Side-chain swaps in a minibinder against a Myxococcaceae DUF1643 protein

The starting design is a 68-residue minibinder that lays two helices against a DUF1643 domain-containing protein from Myxococcaceae. All structures and binding outcomes here are computed predictions, and none comes from an experiment.

Target sequence: MPSLHSGPSLAMSLFQLPPGRRSFLFKAGKVKVLAARDCFAPHTRNGPHRYYLDYIFGGASAGQDDGTERILMACGCNPATATRHGSDKTVSKLVNVARQWGYTRLLMANVFSYCDKNPANLKAPGLVLWDRHTDRFLKTMVANAQAFLCCWGAPAVDLNANRCAEIEAMLRATRKPLFCLGYLQSADIPKHPRRLKYPAAQVPF

Starting design: MIDVKKAIKELKKLRDEVSRELDEIAEREDLSDKEVFAIKGIISEVHYIYMSAKAILEELEKLRKKLA

A model of the two together, with the target as the first chain:
């Protein structure tokens, strides 16, 4: 399978910016994003899809960054506005949480790859919410991550409980650590980070 | 002088035509996962190339107004 971590090196090139000008691309909340990649395809026959987002931010501090990659894959409901050029509220919270937990890189996946800022809009008839390419990218992200954070919330389950269960089963089959941000009170649904309060607990899922 | 609004409209049309063709190719059943990843990656890059080209043309429009 192709590897997402084989992307471009930020340190290589005759075309590097002069030293001391800029050490990061943008911030996700308070966290400096050092490198970013995505597959964002807003103009497909099946509408806008983001198949992955990949943010590298390094360790919590310079003294703690030993150069080892520690990759967390988070799985939310559906993409909103974050891209390789800038974060959004949800992804920024997940980057902050991942960094606090000791991860250096976030792979952002979703139950559905269809992009919309409002999950309620995914209920519209005729939408293609995910496709076989969504699953191809999911499998690749799953293979590259050391641990998973399930955080899709009630909207994803309301839209398609079987899809959520399929993804959960895929993650559990790896025997890699699964976490969530807590459970919604009425069910075994992992909380979405929308109303996340700090400090965030790394809850076994 | 380049008609910036017309140029952006033409770029949008080209973006959509290229993306549609690549999207159709990506649905072929005889492609490997690696080939599909590459094609979907190119569709994504088409979007970003359009964004950059649009930004350059808009900057040209700003410069025209400032220097006129």
């Amino acid at each position: 399978m192709p590897s997402l971590h084989s992307g471009p090196s930020l340190a290589m090139s005759l075309f590097q910016l002069p030293p001391g000008r800029r050490s990061f691309l943008f911030k996700a909340g308070k966290v400096k994003v050092l490198a970013a990649r995505d597959c964002f395809a807003p103009h497909t026959r099946n509408g806008p899809h983001r198949y992955y987002l990949d943010y590298i931010f390094g360790g919590a501090s310079a003294g703690q960054d030993d150069g080892t990659e520690r990759i967390l894959m988070a799985c939310g409901c559906n993409p909103a506005t974050a891209t390789r050029h800038g974060s959004d509220k949800t992804v920024s919270k997940l980057v902050n949480v991942a960094r606090q937990w000791g991860y250096t890189r976030l792979l952002m996946a979703n139950v559905f790859s269809y992009c919309d800022k409002n999950p309620a809009n995914l209920k519209a008839p005729g939408l293609v919410l995910w496709d076989r390419h969504t699953d191809r990218f999911l499998k690749t992200m799953v293979a590259n991550a050391q641990a998973f954070l399930c955080c899709w919330g009630a909207p994803a389950v309301d839209l398609n409980a079987n899809r959520c269960a399929e993804i959960e089963a895929m993650l559990r089959a790896t025997r890699k650590p699964l976490f969530c941000l807590g459970y919604l009170q009425s069910a075994d649904i992992p909380k979405h980070p929308r109303r996340l309060k700090y400090p965030a607990a790394q809850v076994p899922f | 002088m380049i008609d910036v609004k017309k140029a952006i409209k033409e770029l949008k049309k080209l973006r959509d035509e290229v993306s549609r063709e690549l999207d159709e190719i990506a649905e072929r059943e005889d492609l490997s996962d690696k080939e599909v990843f590459a094609i979907k990656g190119i569709i994504s890059e088409v979007h970003y190339i359009y964004m950059s080209a649009k930004a350059i043309l808009e900057e040209l429009e700003k410069l025209r107004k400032k220097l006129a």

On the binder's first helix, Arg15 and Asp23 meet the target loop from His43 to Arg45, while Glu27 reaches target Arg132 and His133. On the second, Asp33, Val36, Phe37 and Lys40 face the target helix bearing His133, Arg136 and Phe137. Farther along, binder Ser44, Glu45, His47 and Tyr48 cover the target strand around Asp38 to Phe40 and the loop residues Pro42, Arg84 and His85.

The first candidate carries K40F, and its engagement with the target likely intensifies. Binder Lys40 rests against target His133 and Phe137; phenylalanine keeps these contacts and extends to target Ala41 and Tyr51. This largely aromatic patch probably suits a nonpolar ring better than a charged amine, which is costly to shield from water. Nearby, binder Ile43 also reaches target Ala41, and binder Ser44 gains a hydrogen bond to target Arg84. This candidate becomes the working design.

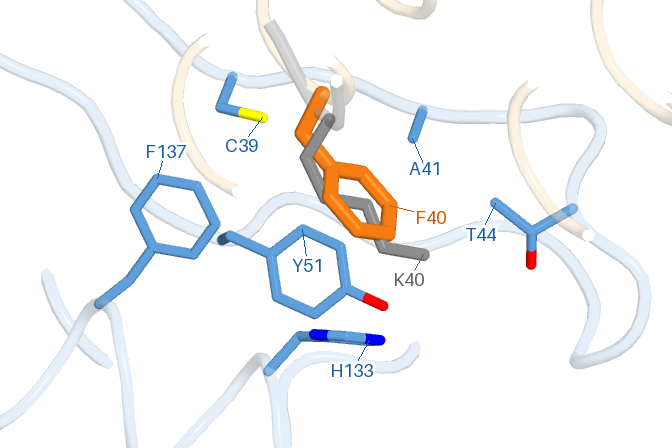
K40F with target Cys39, Ala41, Thr44, Tyr51, His133 and Phe137, showing the old side chain in gray, the new one in orange and target residues in blue. Each close-up shows one of several predicted models, with close polar atoms joined by dashes; the text counts only contacts that most of the models share.

D33P+S44D gives a far worse predicted binder. In the working design, Asp33 forms a salt bridge with target Arg136, and Ser44 sits against target Cys39 while hydrogen bonding to the target's Phe40 backbone and Arg84. The candidate cannot be placed reliably on the target, so its contacts are unknown. Proline removes a charge, and aspartate may fit poorly where a small hydroxyl meets the strand, but their shares of the loss cannot be separated.

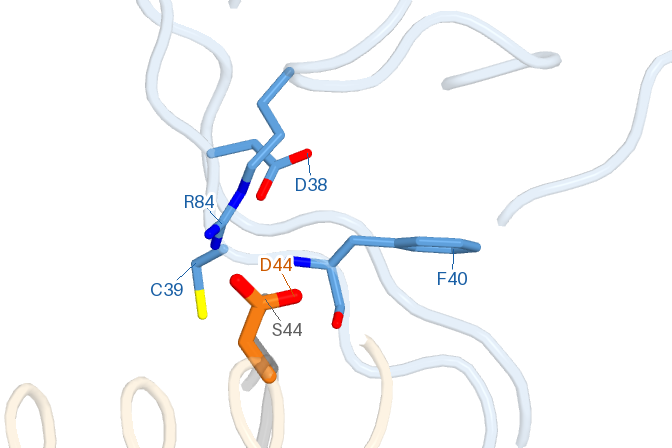
S44D, overlaid on the earlier design's pose, with target Asp38, Cys39, Phe40 and Arg84.

The main finding for D33H is that it weakens the modelled interaction. Histidine still lies against target Arg136 and adds a hydrogen bond to target Thr140, but the salt bridge is gone. A mostly neutral ring appears to be a poor substitute for a carboxylate beside this arginine, and the binder keeps Asp33.

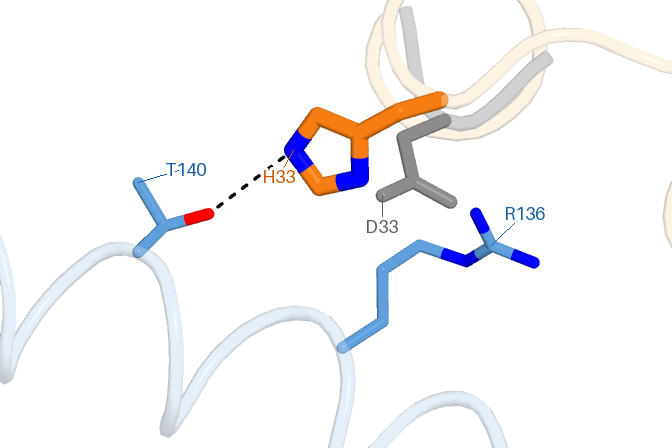
D33H with target Arg136 and Thr140.

With H47Y+Y48K, engagement with the target likely fades sharply. Before the swaps, binder His47 lies against target Phe40 and Pro42, while binder Tyr48 hydrogen bonds to target Asp38 and touches target Phe40, Arg84 and His85. No dependable binding arrangement emerges afterward. Lysine removes a broad ring and would put positive charge near target Arg84, and tyrosine may crowd position 47, so either swap could contribute.

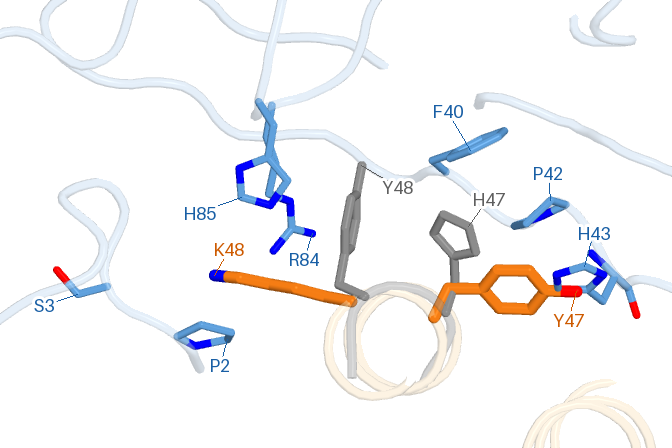
H47Y+Y48K, overlaid on the earlier design's pose, with target Pro2, Ser3, Phe40, Pro42, His43, Arg84 and His85.

Y48Q is predicted to make a worse binder. Glutamine stays against target Arg84 and hydrogen bonds to target His85, but gives up the tyrosine's contacts with target Asp38 and Phe40. The smaller, flexible amide seems unable to span strand and loop as the ring does.

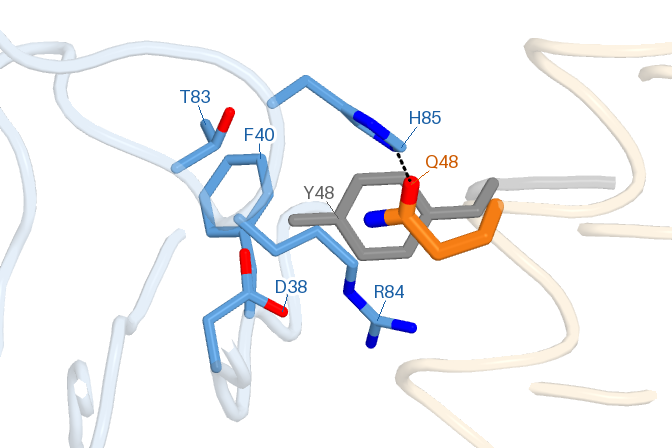
Y48Q with target Asp38, Phe40, Thr83, Arg84 and His85.

The point to note about V36Q is that it weakens the computed interaction. Binder Val36 presses against target Arg136, and glutamine adds a hydrogen bond to that contact. The binder shifts, however, gaining backbone hydrogen bonds to target Arg132 and Arg136 while its Phe37 loses touch with Arg136. The longer polar side chain may disturb a close nonpolar fit that the new bonds cannot replace. The working design still carries only K40F.

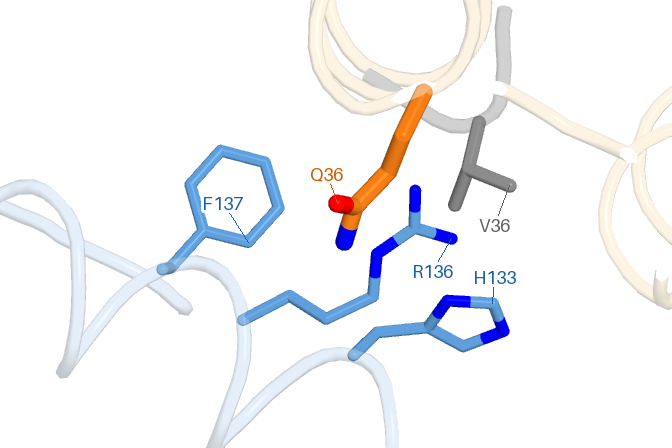
V36Q with target His133, Arg136 and Phe137.

The R20Y+G41A candidate's hold on the target likely tightens. Neither original binder residue makes a lasting target contact. The new Tyr20 only grazes target His43 and Arg45, and binder Ala41 has no steady partner, although binder Ser19 now meets target His43. Alanine favors a helix more than glycine does, and removing an arginine near target Arg45 may ease repulsion. Neither swap is tested alone, and both enter the working design.

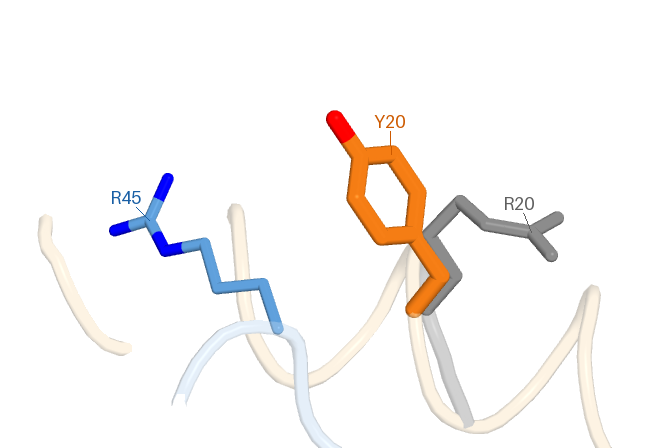
R20Y with target Arg45.

R15K yields a worse binder in the prediction. Binder Arg15 lies against target His43 and hydrogen bonds to it, whereas lysine hardly reaches it. Binder Asp16 also replaces Ser19 against that histidine. In this setting, the shorter reach of lysine and the loss of the flat guanidinium group may explain the decline, and the candidate is set aside.

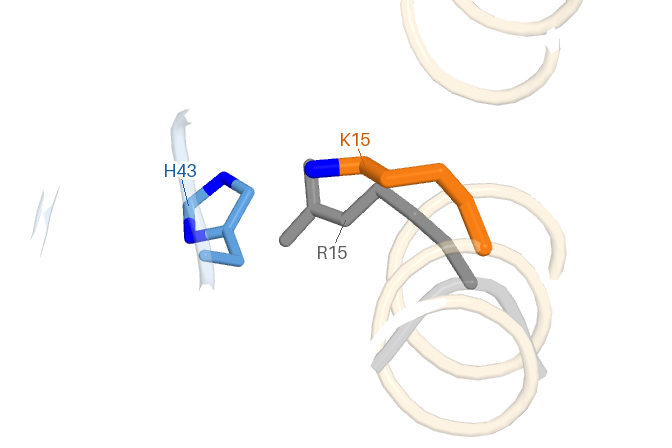
R15K with target His43.

The finding for D23S is that it leaves the predicted interaction about where it was. Like aspartate, serine touches target Thr44 and hydrogen bonds to the backbone of target Arg45. The salt bridge to Arg45 disappears, as does the contact between binder Phe40 and target Ala41, while binder Glu24 comes against the arginine. That salt bridge thus appears dispensable or compensated. The working design is unchanged.

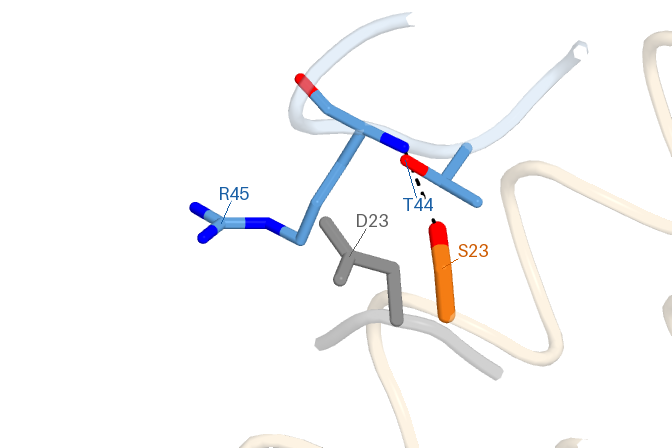
D23S with target Thr44 and Arg45.

For R15K+H47Q, engagement with the target likely fades. Binder Lys15 has no persistent target contact, and binder Gln47 keeps the packing against target Phe40 and Pro42 but lacks the hydrogen bond that His47 makes to target His43 in the working design. The loss of hydrogen bonding to His43 is a plausible cause. Since R15K alone is also unfavorable, the cost of H47Q itself is uncertain.

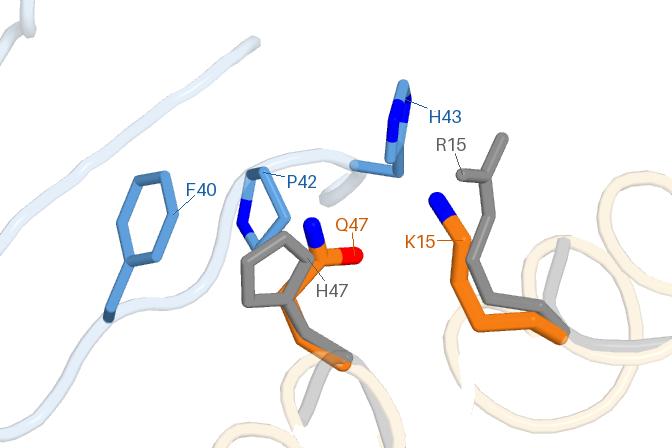
R15K+H47Q with target Phe40, Pro42 and His43.

R15K+D23S+M51E makes a better predicted binder. Binder Lys15 gives up target His43 and only brushes Pro42, while binder Ser23 retains target Thr44 and the Arg45 backbone without the salt bridge. Binder Asp16 and Glu24 settle against target His43 and Arg45, respectively, as they do with the single swaps. Neither methionine nor glutamate at binder position 51 contacts the target steadily, so the contacts do not explain the gain.

Because R15K alone is unfavorable and D23S alone is neutral, the benefit presumably involves M51E or the combination. Glutamate restores the negative charge lost with D23S, which may suit this arginine-rich site. All three swaps pass into the working design.

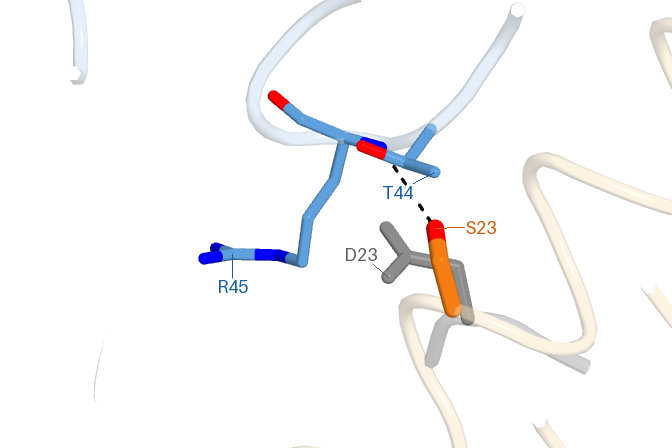
D23S with target Thr44 and Arg45.

The main result for A26K+E29D+E45D is that it greatly weakens the modelled interaction. Binder position 26 remains at the fringe of target Arg132 and His133, and the shortened acids at 29 and 45 keep their respective salt bridges to target Arg132 and Arg84. Elsewhere, binder Tyr48 gains target Thr83, but binder Asp16 and Tyr20 lose packing along the target's His43 to Arg45 loop. Lysine may be repelled by Arg132, or shorter acids may pull the helices out of place; the contacts at the swapped positions do not account for so large a loss.

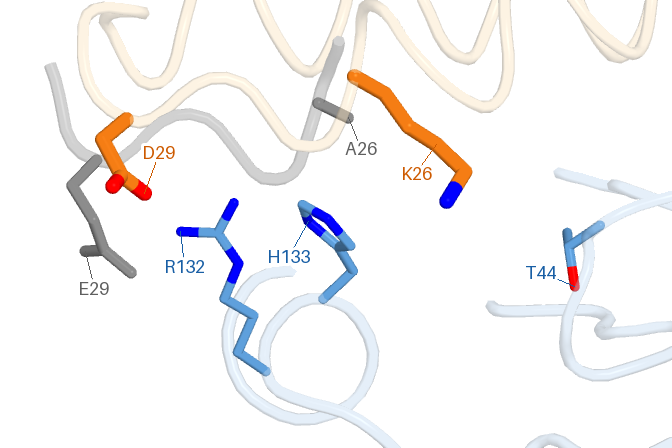
A26K+E29D with target Thr44, Arg132 and His133.

The E27Q+E45M candidate's engagement likely falls away steeply. Binder Glu27 forms a salt bridge with target Arg132, hydrogen bonds to target His133 and touches target Arg45; glutamine preserves only the bond from its backbone to Arg132. Methionine at binder position 45 loses the salt bridge to target Arg84 and finds no stable replacement. Binder Ser23 and Glu24 also lose contacts with target Arg45, though binder Ser19 gains some nearby. Removing acids that face arginines probably drives the decline, with each swap's share unresolved.

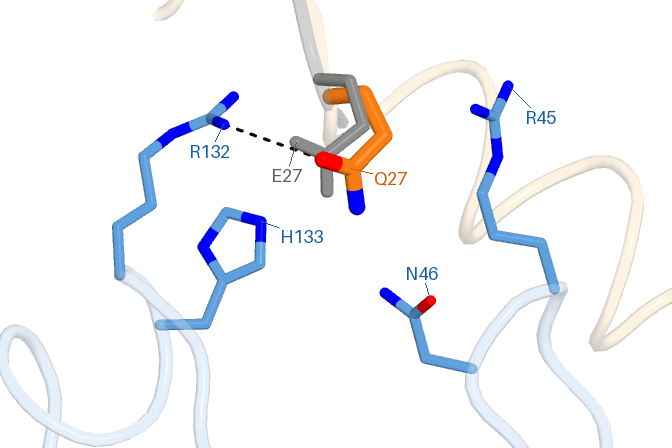
E27Q with target Arg45, Asn46, Arg132 and His133.

V36I brings essentially no change in predicted binding. Isoleucine rests against target His133 and Arg136, just as valine does in the working design. Taken with V36Q, this suggests that the position accepts a little more bulk if the side chain stays branched and nonpolar. The binder keeps Val36.

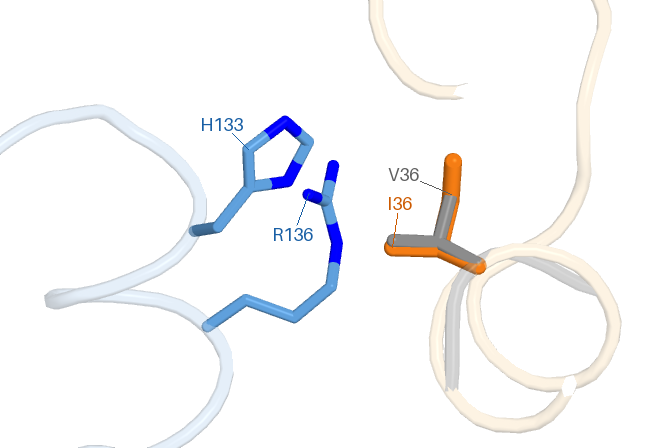
V36I with target His133 and Arg136.

The result for Y48Q, now made on the updated working design, is that it greatly weakens the predicted interaction. Glutamine again holds on to target Arg84 and His85 while losing target Asp38 and Phe40. Despite some new contacts along the second helix, binder Ser23, Glu24 and Glu27 lose their contacts with target Arg45. The ring may therefore help seat the whole binder.

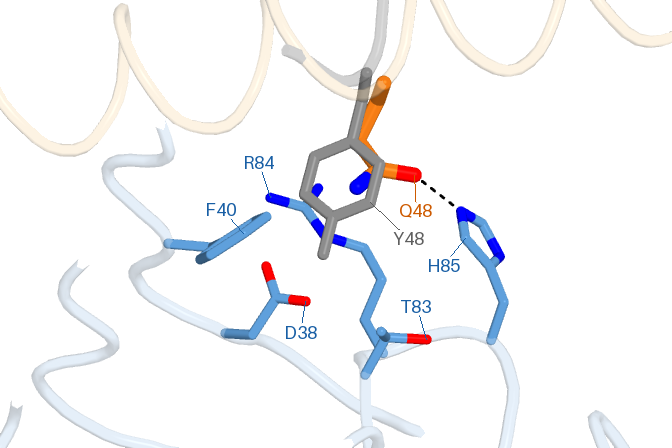
Y48Q among target Asp38, Phe40, Thr83, Arg84 and His85.

With Y48W, engagement with the target likely remains steady. Tryptophan preserves the hydrogen bond to target Asp38 and the packing against target Phe40, Arg84 and His85, and also reaches target Thr83. Both residues offer an aromatic ring with a hydrogen bond donor, which seems to be what this position needs. The extra surface brings no clear benefit, and binder Tyr48 stays.

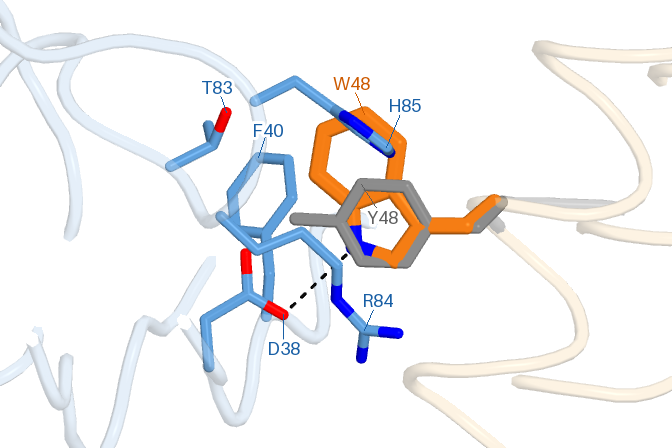
Y48W with target Asp38, Phe40, Thr83, Arg84 and His85.

The best design overall carries R15K+R20Y+D23S+K40F+G41A+M51E. It is predicted to bind far better than the starting design, and its interface is modelled with confidence.

Final design: MIDVKKAIKELKKLKDEVSYELSEIAEREDLSDKEVFAIFAIISEVHYIYESAKAILEELEKLRKKLA

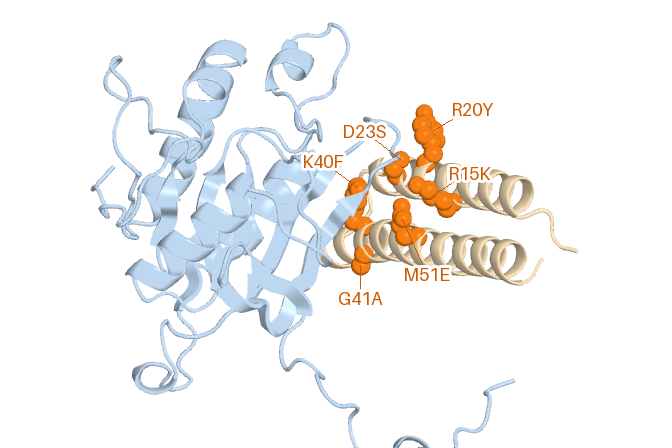
The whole final complex, with the target in pale blue, the binder in pale orange and side chains that differ from the start as orange spheres.

The predictions favor a binder with aromatic anchors on its second helix: phenylalanine at position 40 against target Tyr51, His133 and Phe137, and tyrosine or tryptophan at 48 spanning target Asp38, Phe40, Arg84 and His85. Binder position 36 suits valine or isoleucine. Binder Phe37, Ile43, Ser44 and His47 complete this face, although none is tested alone. Around it, the favored design pairs acids with target arginines: Glu24 with Arg45, Glu27 and Glu29 with Arg132, Asp33 with Arg136, and Glu45 with Arg84. On the first helix, Tyr20 lies along the target's His43 to Arg45 loop, and either serine or aspartate at 23 can bond to that loop's backbone.

The predictions disfavor glutamine at binder position 36 or 48 and histidine at 33, and they accept Lys15 only in company with D23S+M51E. Combinations that shorten or neutralize the acids, or that replace Ser44 or Tyr48 with a charged residue, are also best avoided. An added hydrogen bond is not expected to help when it costs a salt bridge or aromatic packing.